Our target was an immunity protein 35 domain-containing protein from Chitinophagaceae: MITREDAIKIADEYLKSKSEKSKYEFVLLTDAIKEFEYGWIFFYQNKKYLETGDEMHLLGGNGPIVVNKFDGSIFKLGTARKPGYYIEEYIKLMGLKD

And our starting binder was this nanobody: EVQLVESGGGLVQPGGSLRLSCAASGYIFNINLMGWYRQAPGKGREFVAAILRSGYAFYADSVKGRFTISRDNSKNTVYLQMNSLRAEDTAVYYCAAREWENPLGAYWGQGTQVTVSS

Predicted starting complex, target first:
């Protein structure tokens, strides 16, 4: 299994990659990391919104991301439902992957 | 499409070393994570090591300190240096490449056999 620190590095590099492809600078909300059976859930936001409070910069549809503790893969969660719904879908999907 | 070609497998004695290579070609600019998995007979496929485009590497506990993953971005090639090989390292080793936003889909190589036997 990979460590929580490895997962943070993976998530951070993912967000840096997304930032390079957009006009936004995405940052992890490191105080909101959640662990579950298959890994960690990371939340993120536009840096400019966090700095200014200006809602014109607030990301919408920025679903959390999962980093898998067994292989380091990333999966983007949806935003139309509560996070718990998508976590259960992910768990089912991991059970079928094998 | 992304194509992955592994090489460097073979037969080696316990305590020996091998170096695996995986060359990636095709539509590779969305590939951000490359790594190695292995499958022993009658076992499931298990994670061995992976490396991010930045060069940040991470390892399964069973190989940490013995295996080193590296990459040459100019050749789109990832290497696995395997030192201090043991009988339990015997497996088919597969290269894998992943896109950021499709973690359930990975591109896989054909596999290369590593056999550690006295």
């Amino acid at each position: 299994m990979i460590t929580r620190e490895d997962a943070i590095k993976i998530a951070d590099e993912y967000l840096k990659s997304k930032s390079e492809k957009s006009k936004y600078e995405f940052v992890l909300l490191t105080d909101a990391i959640k662990e579950f059976e298959y890994g960690w859930i990371f939340f993120y936001q536009n840096k400019k919104y966090l700095e200014t409070g200006d809602e014109m910069h607030l990301l919408g549809g920025n679903g959390p991301i999962v980093v898998n503790k067994f292989d380091g893969s990333i999966f983007k969660l949806g935003t139309a439902r509560k996070p718990g719904y998508y976590i259960e879908e992910y768990i089912k999907l991991m059970g079928l992957k094998d | 499409e992304v194509q992955l070609v592994e090489s460097g497998g073979g037969l080696v004695q316990p305590g020996g070393s091998l170096r695996l290579s995986c060359a990636a070609s095709g539509y590779i600019f969305n590939i951000n994570l490359m790594g190695w998995y292995r499958q022993a007979p009658g076992k499931g496929r298990e994670f061995v090591a992976a490396i991010l485009r930045s060069g940040y590497a991470f390892y399964a506990d069973s190989v940490k300190g013995r295996f080193t993953i590296s990459r040459d971005n100019s050749k789109n090639t990832v290497y696995l240096q395997m030192n201090s090989l043991r009988a339990e390292d015997t497996a088919v080793y597969y290269c894998a490449a992943r896109e950021w936003e499709n973690p359930l889909g990975a591109y896989w190589g054909q596999g290369t056999q590593v056999t550690v036997s006295s």

Let's look at the site, numbering each chain sequentially rather than by an antibody scheme. The target offered a helix bearing Asp6, Lys9, Ile10, Glu13, Tyr14 and Ser17, and beside it a loop, Phe70 and Asp71, leading into a strand from Gly72 to Lys76. The binder's CDR2 lay along the helix, its framework residues Tyr37 and Phe47 met the loop, and CDR3 reached across to both helix and strand.

All the structures and binding effects here were computed, not measured. Each step mutated the best binder so far, which I'll call the parent sequence.

## Step 1: Tyr56→Leu

We began in CDR2 with Tyr56→Leu, which hurt predicted binding. The tyrosine had hydrogen-bonded to the target's Asp6 and rested against Asp6 and Lys9. Leucine has neither the hydroxyl nor the flat ring, which may explain the loss, though the mutant could not be placed reliably on the target. Tyrosine stayed.

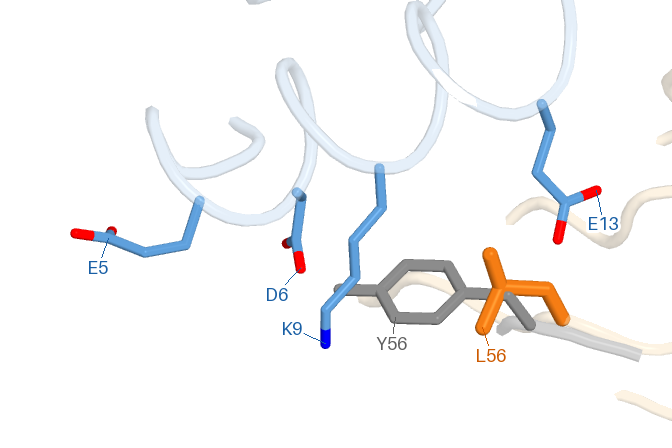
Tyr56→Leu, with the old side chain in gray, the new one in orange, and target Glu5, Asp6, Lys9 and Glu13 in blue. The close-ups each come from a single predicted structure, whose polar contacts are dashed; some don't hold up in repeat predictions, and the text doesn't count them.

## Step 2: Ser54→Lys

The predicted effect of Ser54→Lys, judged against the parent sequence, was neutral. This CDR2 serine had hydrogen-bonded to the target's Glu13, whereas the longer lysine formed a salt bridge with target Glu20. One polar contact apparently paid for the other, and serine was retained.

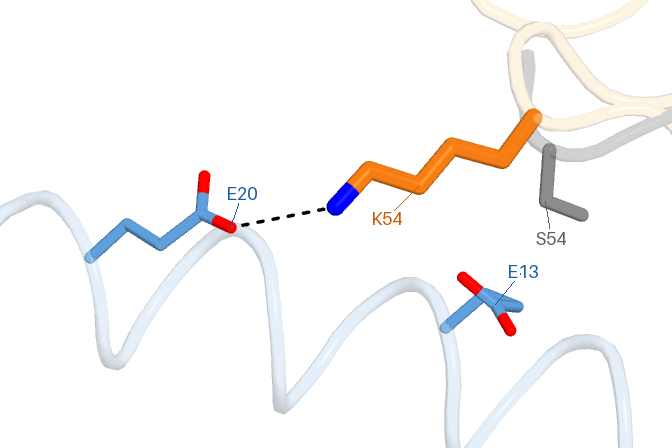
Ser54→Lys with target Glu13 and Glu20.

## Step 3: Leu104→Phe

In CDR3, Leu104→Phe rendered the modelled binder neither more nor less potent. Phenylalanine kept leucine's contacts with target Leu93 and Met94 and added Phe75. Elsewhere, binder Arg53 gained a backbone hydrogen bond to target Glu13, while binder Phe47 lost touch with target Phe70. The changes may have cancelled out, and the mutation was set aside.

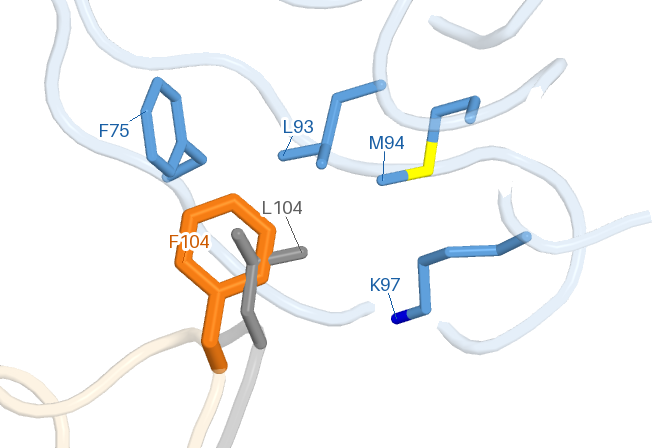
Leu104→Phe with target Phe75, Leu93, Met94 and Lys97.

## Step 4: Leu52→Phe

With Leu52→Phe swapped in, the nanobody ended up a weaker binder in the prediction. This CDR2 leucine had nestled against Ile10 and Glu13 on the target helix. The mutant gave no trustworthy structure, so I can only suggest that a rigid ring was too bulky there. Leucine remained.

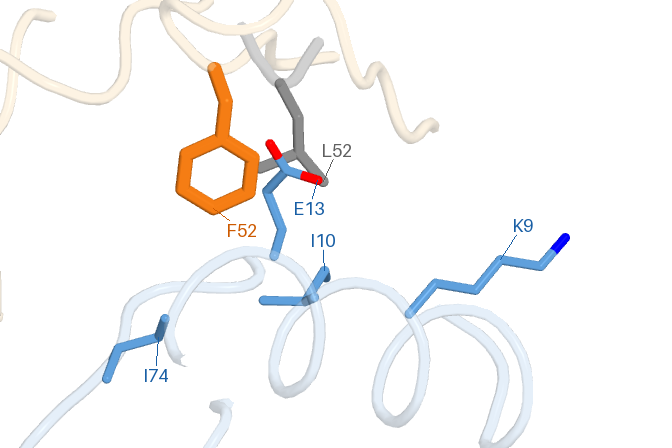
Leu52→Phe with target Lys9, Ile10, Glu13 and Ile74.

## Step 5: Leu104→Glu

In silico, the Leu104→Glu variant's affinity improved over the parent sequence. Leucine had lain against the target's Leu93 and Met94, yet glutamate only grazed Leu93, so the contacts did not explain the gain. A negative charge might have suited the nearby target Lys97, although no salt bridge appeared. This variant became the parent sequence.

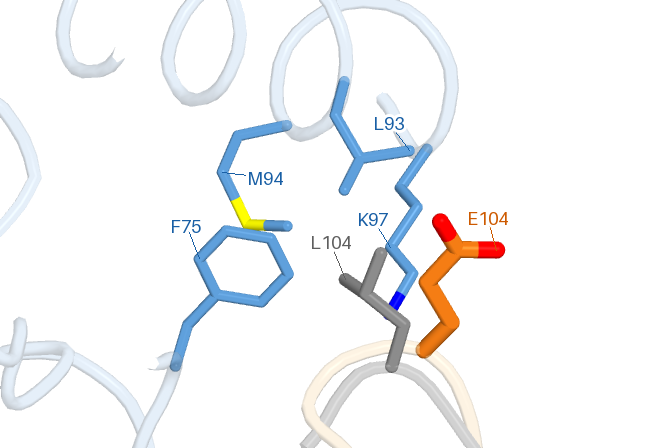
Leu104→Glu with target Phe75, Leu93, Met94 and Lys97.

## Step 6: Tyr56→Thr

The complex bearing Tyr56→Thr was predicted to be far looser than with the parent sequence. Threonine does have a hydroxyl, but on a side chain probably too short to reproduce tyrosine's hydrogen bond and packing with target Asp6. No dependable binding arrangement emerged to confirm that, and the mutation was dropped.

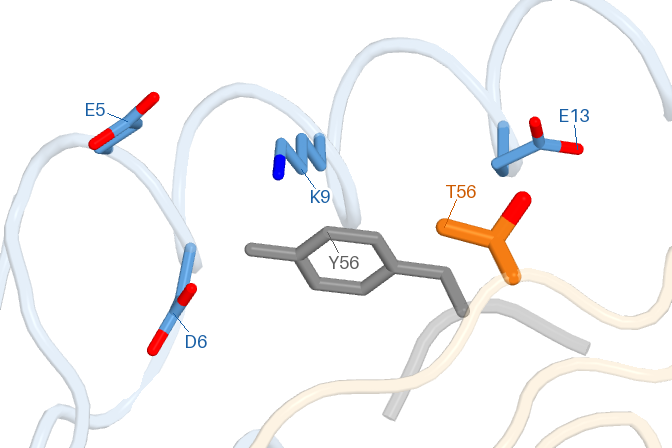
Tyr56→Thr with target Glu5, Asp6, Lys9 and Glu13.

## Step 7: Arg53→Lys

Binding was next computed for Arg53→Lys in CDR2, which helped. Arginine had only brushed the target's Glu13; with lysine there was a backbone hydrogen bond to it. Notice that the charge was unchanged. Perhaps the slimmer side chain let the loop settle against the helix. Lys53 was carried forward alongside Glu104.

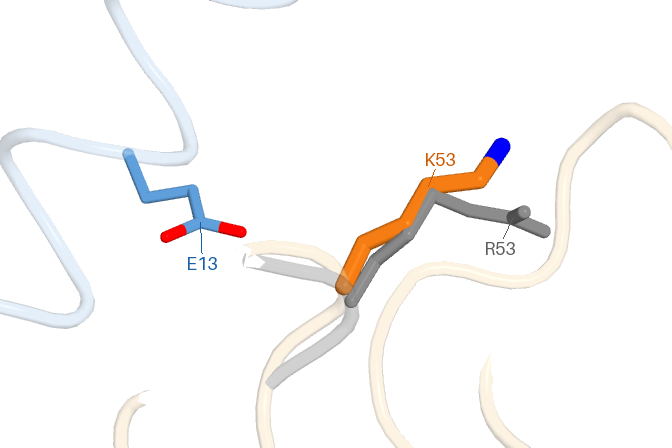
Arg53→Lys with target Glu13.

## Step 8: Glu104→Tyr

The effect of Glu104→Tyr was a large reduction in predicted binding. In this parent sequence, glutamate lay against target Phe75 and Leu93, and tyrosine kept only Leu93. Binder Arg98 gained packing on target Asp71, but the framework's hold loosened: Tyr37 lost its hydrogen bond to Asp71, and Phe47 came away from target Phe70 and Asp71. That suggested a shift in how the whole binder sat. Glutamate stayed.

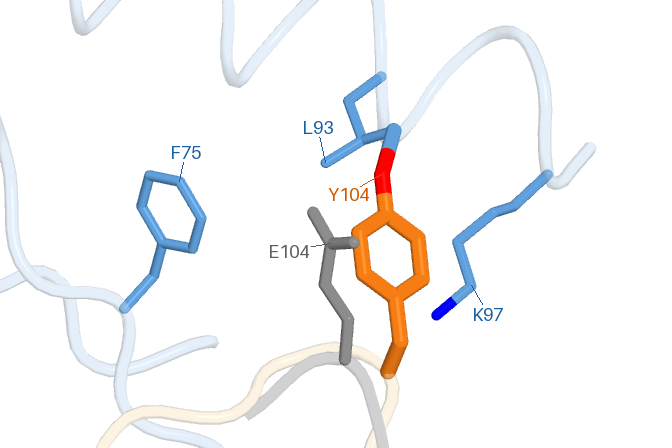
Glu104→Tyr with target Phe75, Leu93 and Lys97.

## Step 9: Ser54→Glu

Ser54→Glu rendered the binder far less potent in the calculation. Serine had held the target's Glu13 through both backbone and side-chain hydrogen bonds. Glutamate instead pressed one negative charge against another. Binder Lys53 also lost its backbone bond to Glu13, and binder Trp100 its packing there, so repulsion plausibly unsettled the whole neighbourhood. The mutation was discarded.

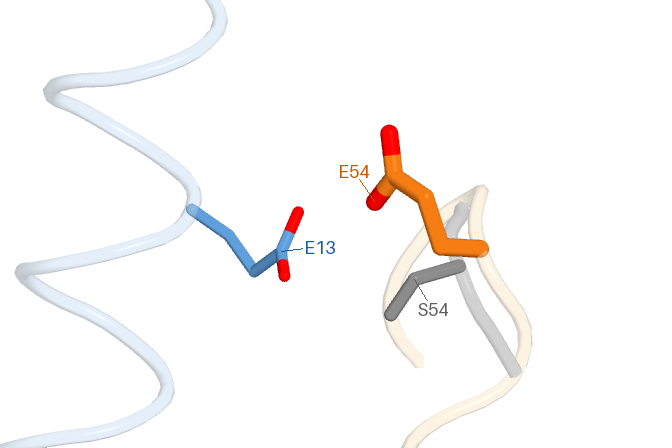
Ser54→Glu with target Glu13.

## Step 10: Leu52→Trp

Once Leu52→Trp was swapped in, we had a much weaker predicted binder. As with phenylalanine, the mutant's placement was too uncertain to read contacts from. Both results fitted the idea that the space against target Ile10 and Glu13 had room for leucine but not for an aromatic ring. Leucine was kept.

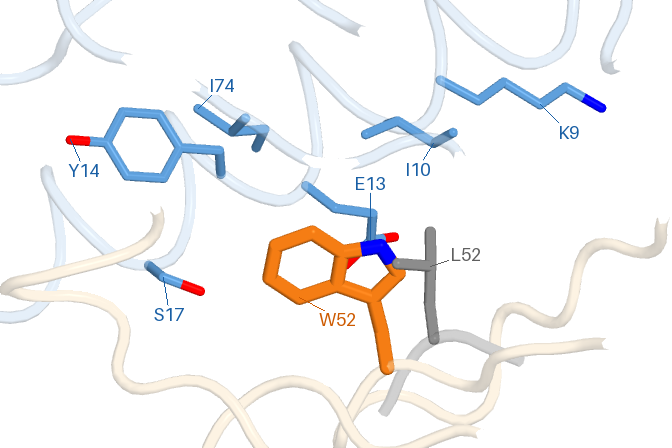
Leu52→Trp with target Lys9, Ile10, Glu13, Tyr14, Ser17 and Ile74.

## Step 11: Leu33→Arg

Over in CDR1, the Leu33→Arg variant's computed affinity rose above that of the parent sequence. Leucine had scarcely reached target Gly72, whereas arginine hydrogen-bonded to the backbone of both Asp71 and Gly72. Its long side chain ends in hydrogen-bond donors well suited to backbone carbonyls. Those bonds seemingly outweighed the packing lost between binder Phe58 and target Gly72, and between binder Arg98 and target Ser73. Arg33 joined the parent sequence.

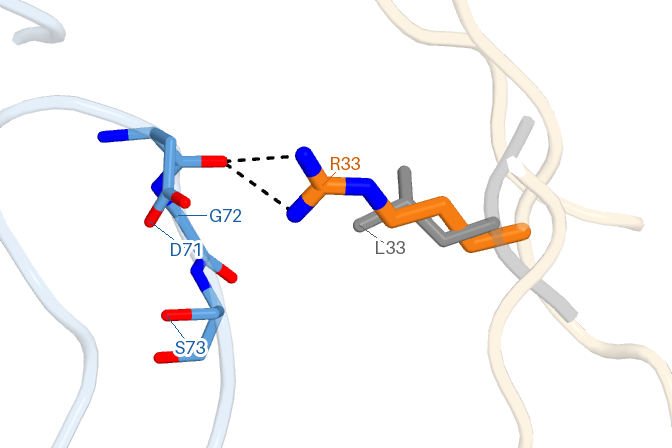
Leu33→Arg with target Asp71, Gly72 and Ser73.

## Step 12: Tyr56→Thr on the new parent sequence

With Arg33 and Lys53 now present, the modelled complex bearing Tyr56→Thr was again far looser. This time we could see contacts. Threonine still touched target Lys9 and hydrogen-bonded to Glu13, but tyrosine's hold on Asp6 was gone. So were the backbone bonds from binder Lys53 and Ser54 to Glu13, and the salt bridge from binder Arg98 to target Asp71. The new bond was apparently poor compensation, and tyrosine stayed.

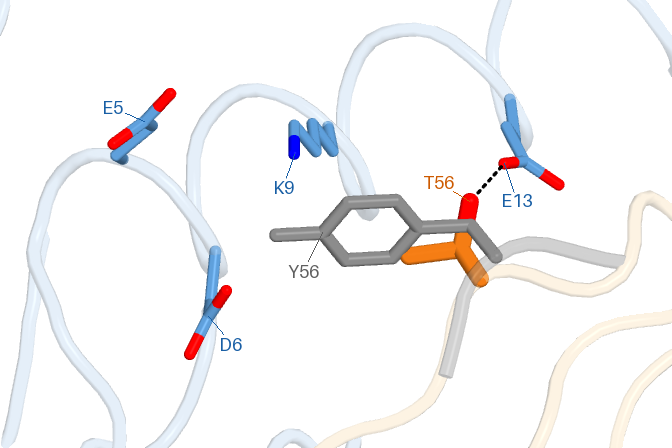
Tyr56→Thr with target Glu5, Asp6, Lys9 and Glu13.

## Step 13: Phe58→Tyr

Binding was then modelled for Phe58→Tyr in CDR2, which hurt it. The ring still sat against target Ile2, Asp6 and Ile10, and the new hydroxyl bonded to the backbone of Asp71. Binder Glu101 even gained a hydrogen bond to target Tyr14. The contacts did not account for this result, though stripping water from a hydroxyl can cost more than its bond repays. Phenylalanine remained.

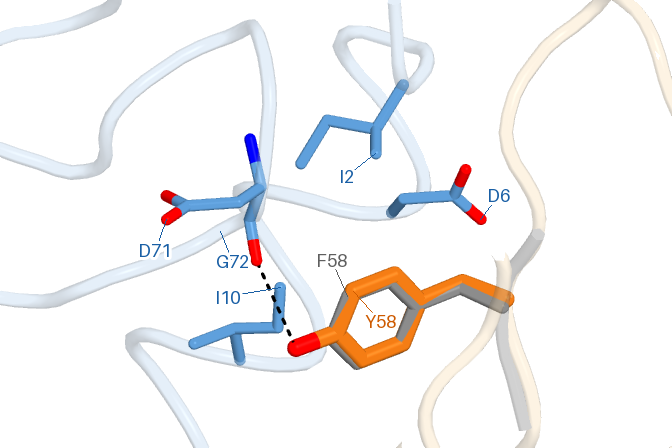
Phe58→Tyr with target Ile2, Asp6, Ile10, Asp71 and Gly72.

## Step 14: Pro103→Met

Judged against the parent sequence, the computed effect of Pro103→Met was neutral. This CDR3 proline had made only glancing contact with target Phe75, while methionine lay against Ile74 and Lys76 on the strand. The added packing may have been offset by losing proline's rigidity. The mutation was not adopted.

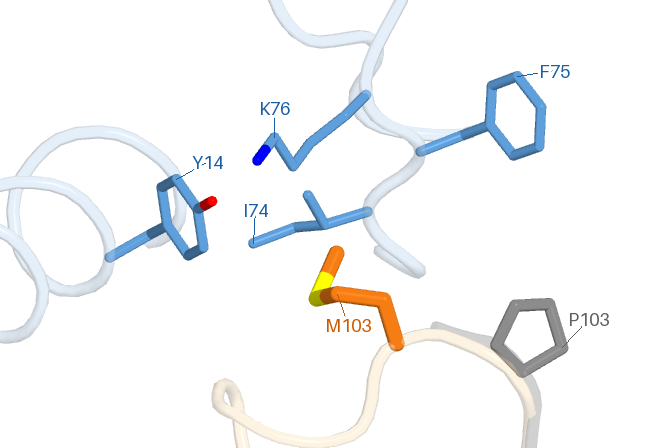
Pro103→Met, with the old binder laid onto the new pose, beside target Tyr14, Ile74, Phe75 and Lys76.

## Step 15: Glu101→Asp

Glu101→Asp, also in CDR3, left the binder's predicted potency about where it was. Glutamate had just skimmed target Lys76, and the shorter aspartate made a salt bridge with target Lys21. Salt bridges open to water often add little, which may have been the case here. Glutamate was retained.

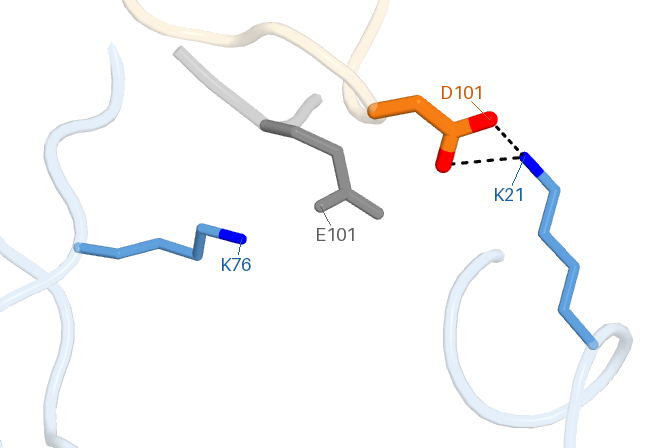
Glu101→Asp with target Lys21 and Lys76.

## Step 16: Ile28→Thr

With Ile28→Thr swapped into CDR1, the nanobody was expected to bind much like the parent sequence. Neither side chain made lasting contact with the target. Binder Trp100 traded its packing on target Glu13 and Tyr14 for Lys21, with no evident net effect, and isoleucine stayed.

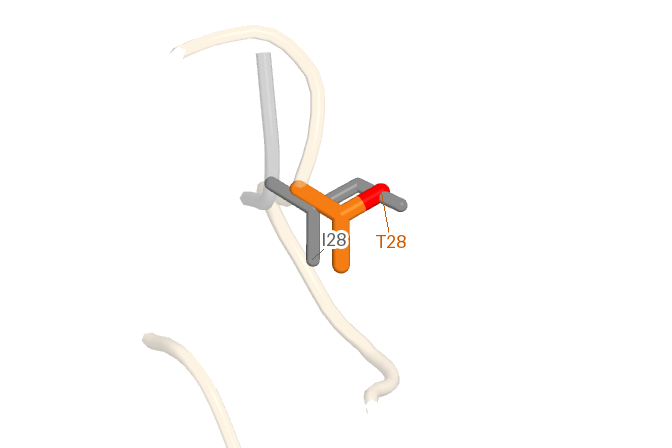
Ile28→Thr, with no target residue close enough to be drawn.

## What the predictions favored

The best design overall carried Leu33→Arg/Arg53→Lys/Leu104→Glu: EVQLVESGGGLVQPGGSLRLSCAASGYIFNINRMGWYRQAPGKGREFVAAILKSGYAFYADSVKGRFTISRDNSKNTVYLQMNSLRAEDTAVYYCAAREWENPEGAYWGQGTQVTVSS

It was predicted to bind far better than the starting nanobody, although confidence in its modelled interface was only moderate.

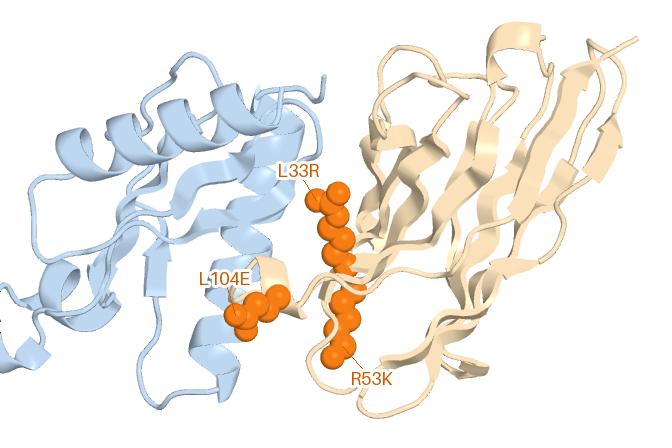
The whole final complex, with the target in pale blue, the binder in pale orange, and the side chains of Leu33→Arg/Arg53→Lys/Leu104→Glu as orange spheres.

So what did this target want from a binder? Along its helix, the predictions favored a closely fitted CDR2: a medium-sized aliphatic Leu52 against target Ile10, a long aromatic Tyr56 with a hydroxyl for target Asp6, and a plain Phe58 ring over target Ile2, Asp6 and Ile10. The binder's Lys53 and small, polar Ser54 hydrogen-bonded to target Glu13, while its Trp100, never mutated, covered Glu13, Tyr14 and Ser17.

At the target's Asp71 loop, they favored a long hydrogen-bond donor, the binder's Arg33, alongside its untested Tyr37, Phe47 and Arg98. At binder position 104 they preferred glutamate to leucine or tyrosine, for reasons the contacts left open. The mutations tried at 28, 101 and 103 made little difference.

The things to avoid, on these predictions, were aromatic bulk at binder position 52, a negative charge at 54, shorter side chains at 56, and tyrosine at 58 or 104.